# Fitting a minibinder to a DUF1064 protein

An arginine stands out on the helical face of our target, offering both a positive charge and a long, greasy stem. The target is a DUF1064 domain-containing protein from Bifidobacterium, and its designed partner is a 93-residue minibinder.

Target sequence: MDVKANYSSTVQHQKAEADRQRERGDDRLYISILRGKARNLMYRQNWQEVSLPEIVERFAPRASPIVKGNKIHYRSLDGAIDVLVDIGGGYLRIQDLKHSTRKRPEYLDLSGHNPRYVIVSGKKVRVLPPEQYNPITHFRIKHMLQIESPKHKS

Starting binder: MKTLMEIIQGLTPQELPEFLAFLDIVEEKVPKAENLEDLEEIADEVLDKFEDLDLAYELAQAFAFEVPGLFFSAEEREFFVEAFRKAVKRRNQ

A model of the two together, with the target as the first chain:
């Protein structure tokens, strides 16, 4: 009986499955990076430039960064705000967690206000179209390095 | 052939939203595709968003080459690219 061959075949199957799962994860990360780059190219001339340390100190002081794929999260201690960095795009947004849902995230301008609501004649009038809302809720990060895809050929 | 990253850098402002739509549609639907008809529907849905159909075909080719992990097999990648080619040809007649 060839115990070595049987063990080696089993390990090869487990390694192949792990390799396929890693490839899928890498590819989904690559897609996320491409999406960020496209958004940067669409809008970066309209975005204000900010310092990441200054934004974190203002909106989420003492937050530790949590890296999840193409994102870095700096969540305020009271759980109300997430300073959300898009690594591939080199920009951040300031998410209002109290008023966000999975389908409708709500973002803030640099004053800490949600620009989706505009008041006219004492009444809440809304909604800014994406062309007006997005430029004032995305911020280009000073000195941010772009992340190259590990699968990208040159 | 250009890579996806190279293609993105040459896109016009009008084409960038189309590229984002391409990514949204294919990332959601390609892993769920069960047959050739599903891939053809994906191609049609993408092409409905594009003004320059040749650009959409170029993106499909580059995507299939660079993002193989979204597909079950090399054969599925070939069918995906072919679905785009056929759809472009139909719309150009």
């Amino acid at each position: 009986m060839d115990v070595k061959a049987n063990y080696s075949s089993t390990v090869q199957h487990q390694k192949a499955e792990a390799d396929r799962q890693r490839e899928r994860g890498d590819d989904r990360l690559y897609i996320s990076i491409l999406r960020g780059k496209a958004r940067n190219l669409m809008y970066r001339q309209n975005w204000q430039e900010v310092s990441l340390p200054e934004i974190v100190e203002r909106f989420a002081p003492r937050a530790s960064p949590i890296v999840k794929g193409n994102k870095i999260h700096y969540r305020s201690l009271d759980g109300a705000i997430d300073v959300l960095v898009d690594i591939g795009g080199g920009y951040l947004r300031i998410q209002d967690l109290k008023h966000s849902t999975r389908k409708r995230p709500e973002y803030l301008d640099l004053s800490g206000h949600n620009p989706r609501y505009v008041i006219v004649s004492g009444k809440k009038v809304r909604v800014l179209p994406p062309e007006q809302y997005n430029p004032i809720t995305h911020f280009r990060i000073k000195h941010m390095l772009q992340i190259e895809s590990p699968k990208h050929k040159s | 052939m250009k890579t996806l990253m190279e293609i993105i850098q040459g896109l016009t402002p009008q084409e960038l939203p189309e590229f984002l739509a391409f990514l949204d549609i294919v990332e959601e639907k390609v892993p769920k595709a069960e047959n050739l008809e599903d891939l053809e529907e994906i191609a049609d849905e993408v092409l409905d968003k594009f003004e320059d159909l040749d650009l959409a075909y170029e993106l499909a080719q580059a995507f299939a080459f660079e993002v193989p992990g979204l597909f079950f097999s090399a054969e599925e990648r070939e069918f995906f690219v072919e679905a785009f080619r056929k759809a472009v040809k139909r719309r150009n007649q």

All structures and binding effects here are computed, and none has been tested experimentally. Each variant is built on the current lead, the best design so far, and compared with it. Mutations always belong to the binder.

## 1. M5L

Problem: Met5, in the binder's first helix, touches the target's Leu34 and Lys37. Does a branched leucine change anything?

Solution: Predicted binding is essentially unchanged, and Met5 stays. Leucine reaches the same residues, so either hydrophobic side chain seems adequate.

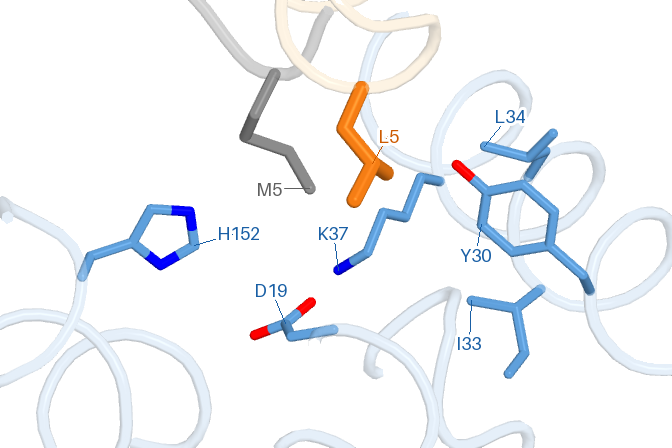
M5L (old side chain gray, new orange) near the target's Leu34 and Lys37 (blue). Throughout, dashed lines are the polar contacts of just the one model drawn; the text goes by what most predictions agree on, which may be fewer bonds.

## 2. V67M

Problem: The binder's loop residue Val67 rests against the target's Asp27, Tyr30 and Ile31. What does a longer side chain do?

Solution: The predicted effect is positive, making this the current lead. Met67 keeps the same partners, while the binder's Met5 and Phe63 loosen their contacts. Flexible methionine may fit this surface better, though the contacts alone don't explain the gain.

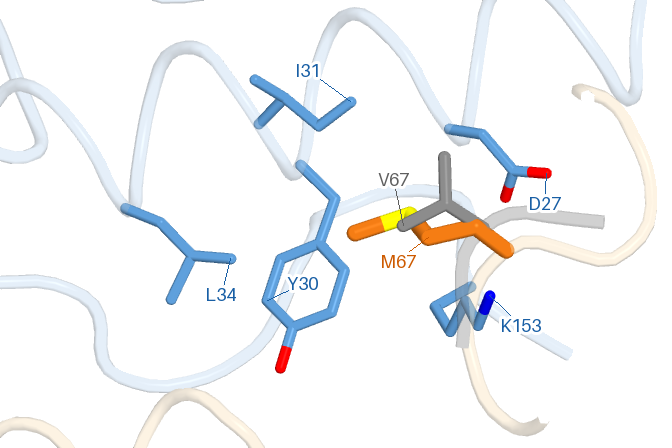
V67M with the target's Asp27, Tyr30 and Ile31.

## 3. L20R + G69P

Problem: Binder Leu20 meets the target's Arg35, Ala38 and Met42, while Gly69's backbone hydrogen-bonds to target Asp27. Can arginine and proline substitute?

Solution: The variant is predicted to bind far more weakly, with no reliable placement. Arginine may repel target Arg35, and proline lacks a backbone NH to donate. Either could be responsible.

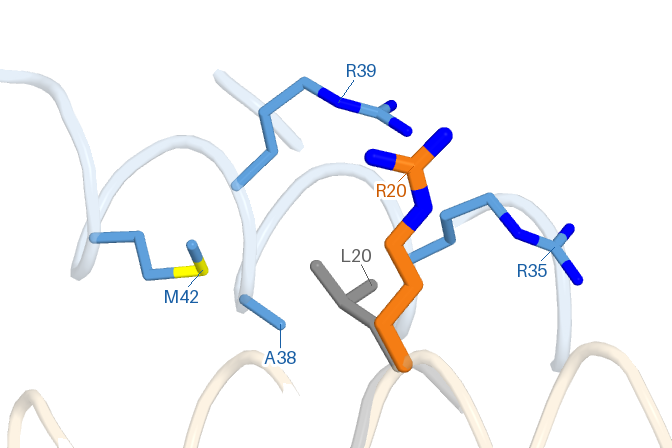
L20R, overlaid on the lead's pose, with the target's Arg35, Ala38, Arg39 and Met42.

## 4. L23F

Problem: Leu23, in the binder's second helix, nestles among the target's Ile31, Leu34 and Arg35. How does an aromatic ring fare?

Solution: The predicted effect is strongly negative, and the binding position becomes uncertain. Phenylalanine is hydrophobic too, so its bulk or shape is the likely problem.

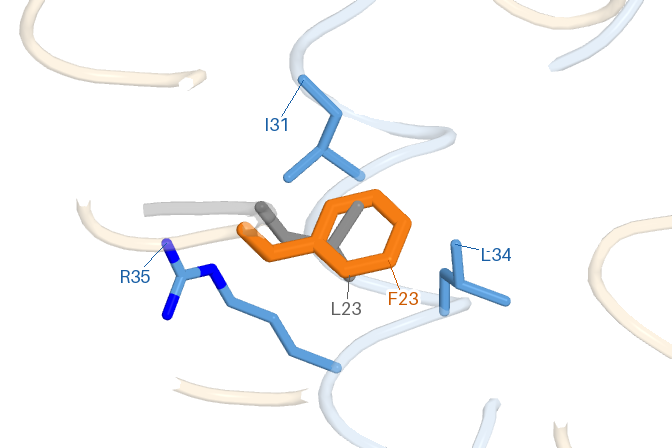
L23F with the target's Ile31, Leu34 and Arg35.

## 5. E27G

Problem: Binder Glu27 forms salt bridges with the target's Arg28 and Arg35 and touches Ile31. What happens without its side chain?

Solution: Predicted binding holds about level, and the lead keeps Glu27. Glycine only grazes target Arg28 and Ile31. The bridges apparently add little, perhaps because water competes for those charges.

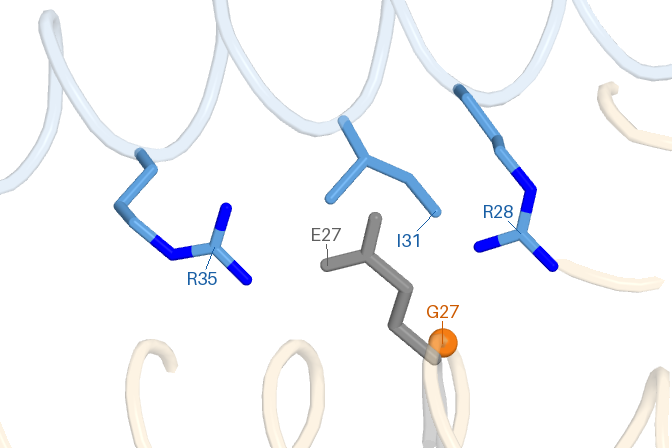
E27G with the target's Arg28, Ile31 and Arg35.

## 6. I8F + F19V

Problem: Binder Ile8 touches target Lys37, and binder Phe19 covers target Leu34 and Ala38. Can one grow while the other shrinks?

Solution: Predicted binding falls sharply, leaving no trustworthy arrangement. The new ring may crowd its neighbors, or valine may leave a gap.

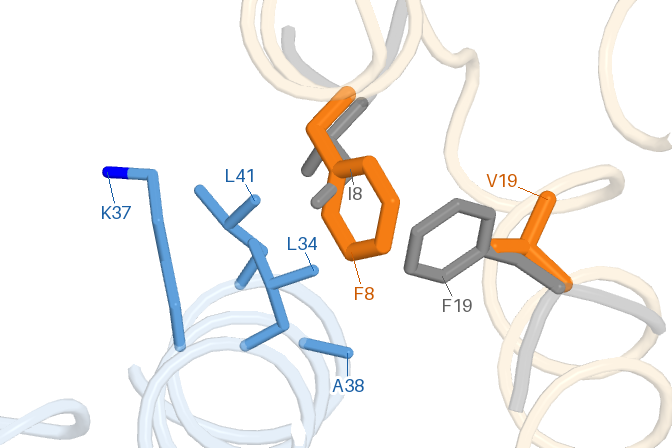
I8F + F19V with the target's Leu34, Lys37, Ala38 and Leu41.

## 7. L16M + L20V

Problem: Binder Leu16 contacts the target's Ala38, Leu41 and Met42, with Leu20 alongside at Arg35, Ala38 and Met42. Are other aliphatic residues equivalent?

Solution: This variant is predicted to bind much more weakly and has no dependable pose. Both mutations preserve hydrophobicity, suggesting that shape matters at one or both positions.

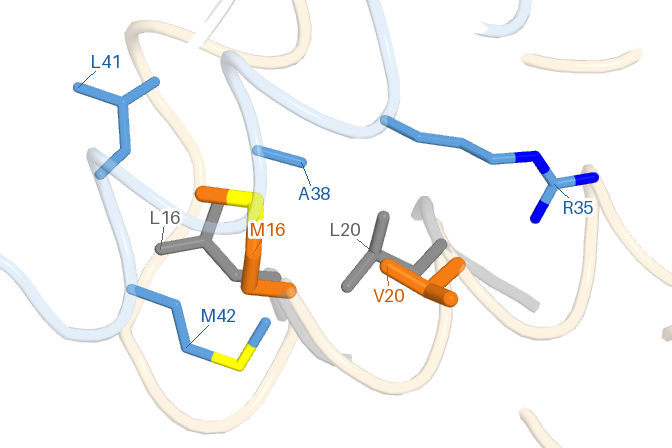
L16M + L20V with the target's Arg35, Ala38, Leu41 and Met42.

## 8. L4N + L23Y

Problem: Binder Leu4 touches target Leu34, as does Leu23, which also meets Ile31 and Arg35. What do more polar replacements bring?

Solution: The predicted effect is heavily negative, and the pose is unresolved. Tyrosine may crowd position 23 as phenylalanine seems to, though asparagine could also spoil a greasy contact.

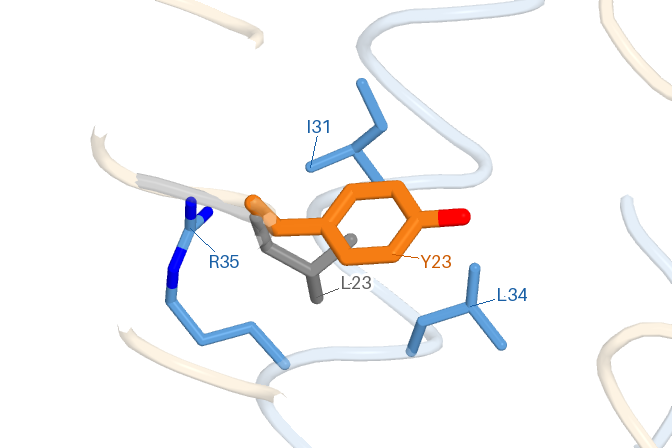
L23Y, overlaid on the lead's pose, with the target's Ile31, Leu34 and Arg35.

## 9. L4M + M5R

Problem: Binder Leu4 and Met5 both lean on target Leu34. How do methionine and arginine compare?

Solution: Together they are predicted to bind more weakly. Met4 retains the contact, but Arg5 brings a positive charge near target Lys37. Repulsion is plausible, although neither mutation is tested alone.

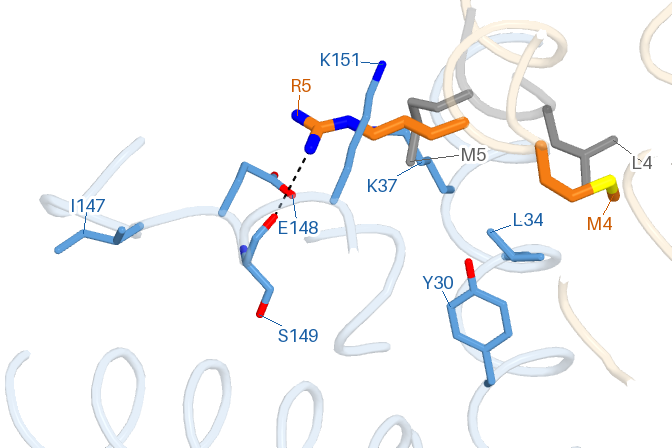
L4M + M5R near the target's Tyr30, Leu34 and Lys37.

## 10. L4E + L16F

Problem: Binder Leu4 borders target Leu34, and Leu16 sits against Ala38, Leu41 and Met42. What about an acid and a ring?

Solution: Predicted binding drops steeply, with no convincing placement. Glutamate beside a hydrophobic residue may be costly, and phenylalanine may fit poorly.

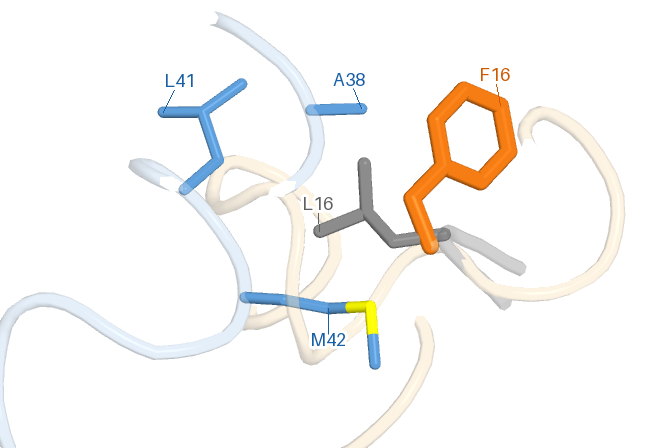
L16F, overlaid on the lead's pose, with the target's Ala38, Leu41 and Met42.

## 11. L4F + P68H

Problem: Binder Leu4 contacts target Leu34, and the loop's Pro68 contacts target Glu23. Do aromatic rings suit these spots?

Solution: The predicted effect is strongly negative. Phe4 still reaches target Leu34, His68 brushes target Asp27, and binder Glu66 gains a salt bridge to target Arg22. These contacts don't explain so large a loss, though removing proline might loosen the loop.

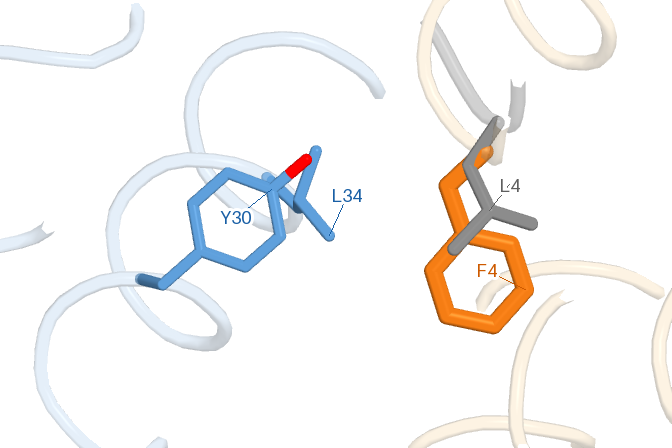
L4F with the target's Tyr30 and Leu34.

## 12. E27A + L70Y

Problem: Binder Glu27 pairs with the target's Arg28 and Arg35, while Leu70 touches its Asp27 and Arg28. What follows from alanine and tyrosine?

Solution: The variant is predicted to bind more weakly. Ala27 keeps only target Ile31, and Tyr70 meets target Asp27 and Ile31. Binder Glu66 gains the Arg22 bridge, but Gly69 loses its hydrogen bond. Since E27G is tolerated, tyrosine disturbing the loop is the likelier cause.

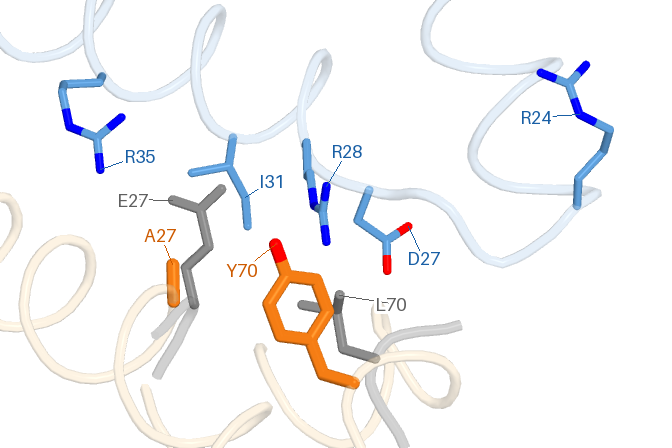
E27A + L70Y with the target's Asp27, Arg28, Ile31 and Arg35.

## 13. F19L + E27L

Problem: Binder Phe19 lies over the target's Leu34 and Ala38, and Glu27 bridges to its arginines. Can leucine serve at both positions?

Solution: Predicted binding is far weaker, and the placement is doubtful. Glu27's charge seems dispensable, which points toward the missing Phe19 ring or a poor fit for Leu27.

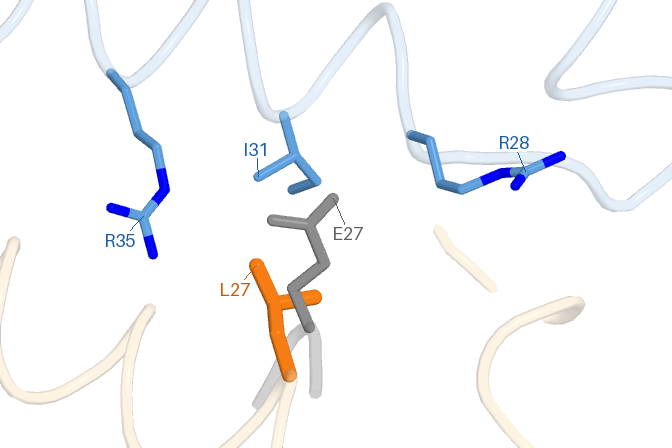
E27L with the target's Arg28, Ile31 and Arg35.

## 14. F63W + G69Y

Problem: Binder Phe63 just skims target Ile31, and Gly69 hydrogen-bonds to target Asp27. What does added bulk do?

Solution: The predicted effect is negative, despite a salt bridge between binder Glu66 and target Arg22. Trp63 finds no stable target partner, and Tyr69 touches Asp27 without the backbone bond. The loop may prefer glycine's flexibility.

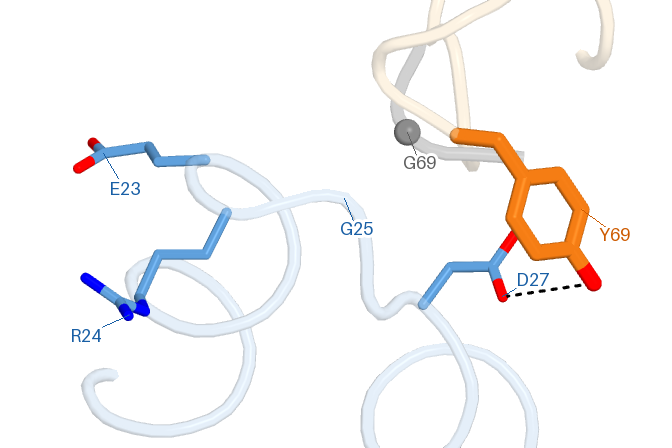
G69Y near the target's Glu23, Arg24, Gly25 and Asp27.

## 15. L16D

Problem: Binder Leu16 faces the target's Ala38, Leu41 and Met42. Can aspartate take its place?

Solution: It is predicted to bind far more weakly, without a credible pose. A short, charged side chain probably covers this hydrophobic patch poorly and gives up water for little return.

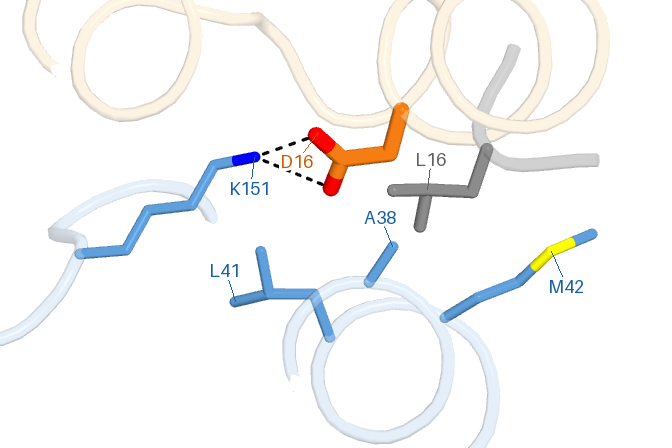
L16D with the target's Ala38, Leu41 and Met42.

## 16. P17E + L70M

Problem: Binder Pro17 touches target Met42, and Leu70 touches target Asp27 and Arg28. How do glutamate and methionine fare?

Solution: The pair is predicted to bind more tightly and becomes the current lead. Glu17 hardly reaches Met42, while Met70 lies against Asp27 and hydrogen-bonds to it through the backbone. Binder Met5 regains target Lys37. A better-seated loop could explain the gain, but either mutation may contribute.

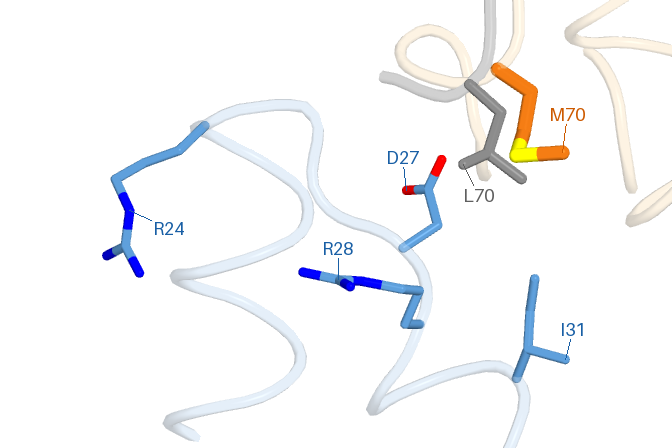
L70M near the target's Asp27, Arg28 and Ile31.

## 17. L16F + E66N

Problem: Binder Leu16 covers the target's Ala38, Leu41 and Met42. Glu66 hydrogen-bonds to target Tyr30 and, through a backbone bond, Arg22. What do phenylalanine and asparagine change?

Solution: The predicted effect is negative, so the lead stands. Phe16 trades target Leu41 for Arg39 and Tyr43, and Asn66 loses the Tyr30 bond. Binder Glu17 now bonds to Tyr43, and Phe63 and Met70 reach target Ile31, but binder Leu4 and Ile8 lose contacts. The ring may shift the binder, although E66N could share the blame.

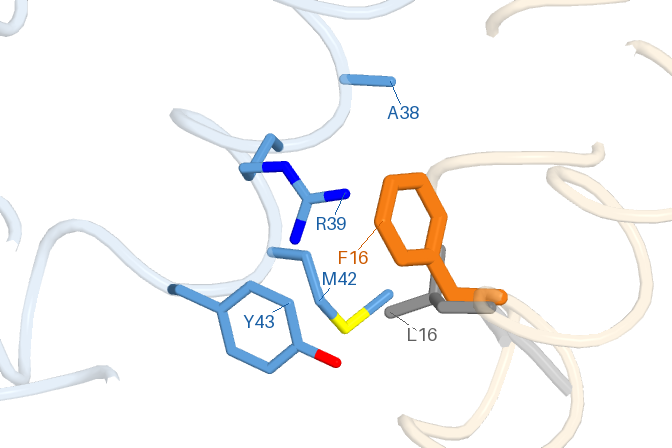
L16F, with the earlier binder overlaid on the new pose, near the target's Ala38, Arg39, Met42 and Tyr43.

## What this target wants

The best design carries P17E + V67M + L70M. It is predicted to bind much more tightly than the start, with a confidently modeled interface.

Final binder: MKTLMEIIQGLTPQELEEFLAFLDIVEEKVPKAENLEDLEEIADEVLDKFEDLDLAYELAQAFAFEMPGMFFSAEEREFFVEAFRKAVKRRNQ

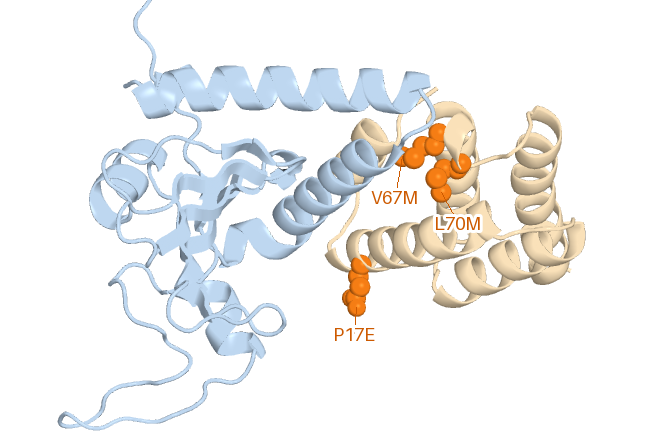
The final complex, with the target pale blue, the binder pale orange and mutated side chains as orange spheres.

The predictions favor closely fitted hydrophobic side chains along the target helix running from Ile31 to Met42. Binder Leu16, Phe19, Leu20 and Leu23 form the center, supported by Leu4, Met5 and Ile8. The clearest things to avoid are an acid at position 16 and an aromatic ring at 23. The evidence for the other central residues comes from paired mutations. Position 5 accepts methionine or leucine, while a positive charge there, near target Lys37, looks unfavorable.

Around the target's Asp27 and Tyr30, the models favor methionine at binder position 67 and, less certainly, at 70. Keeping Glu66, Pro68 and Gly69 and avoiding rings in this loop looks safest. Binder Asp24 and Glu27 both pair with the target's prominent Arg35, but Glu27 can go at little predicted cost, suggesting that fit matters more here than extra salt bridges.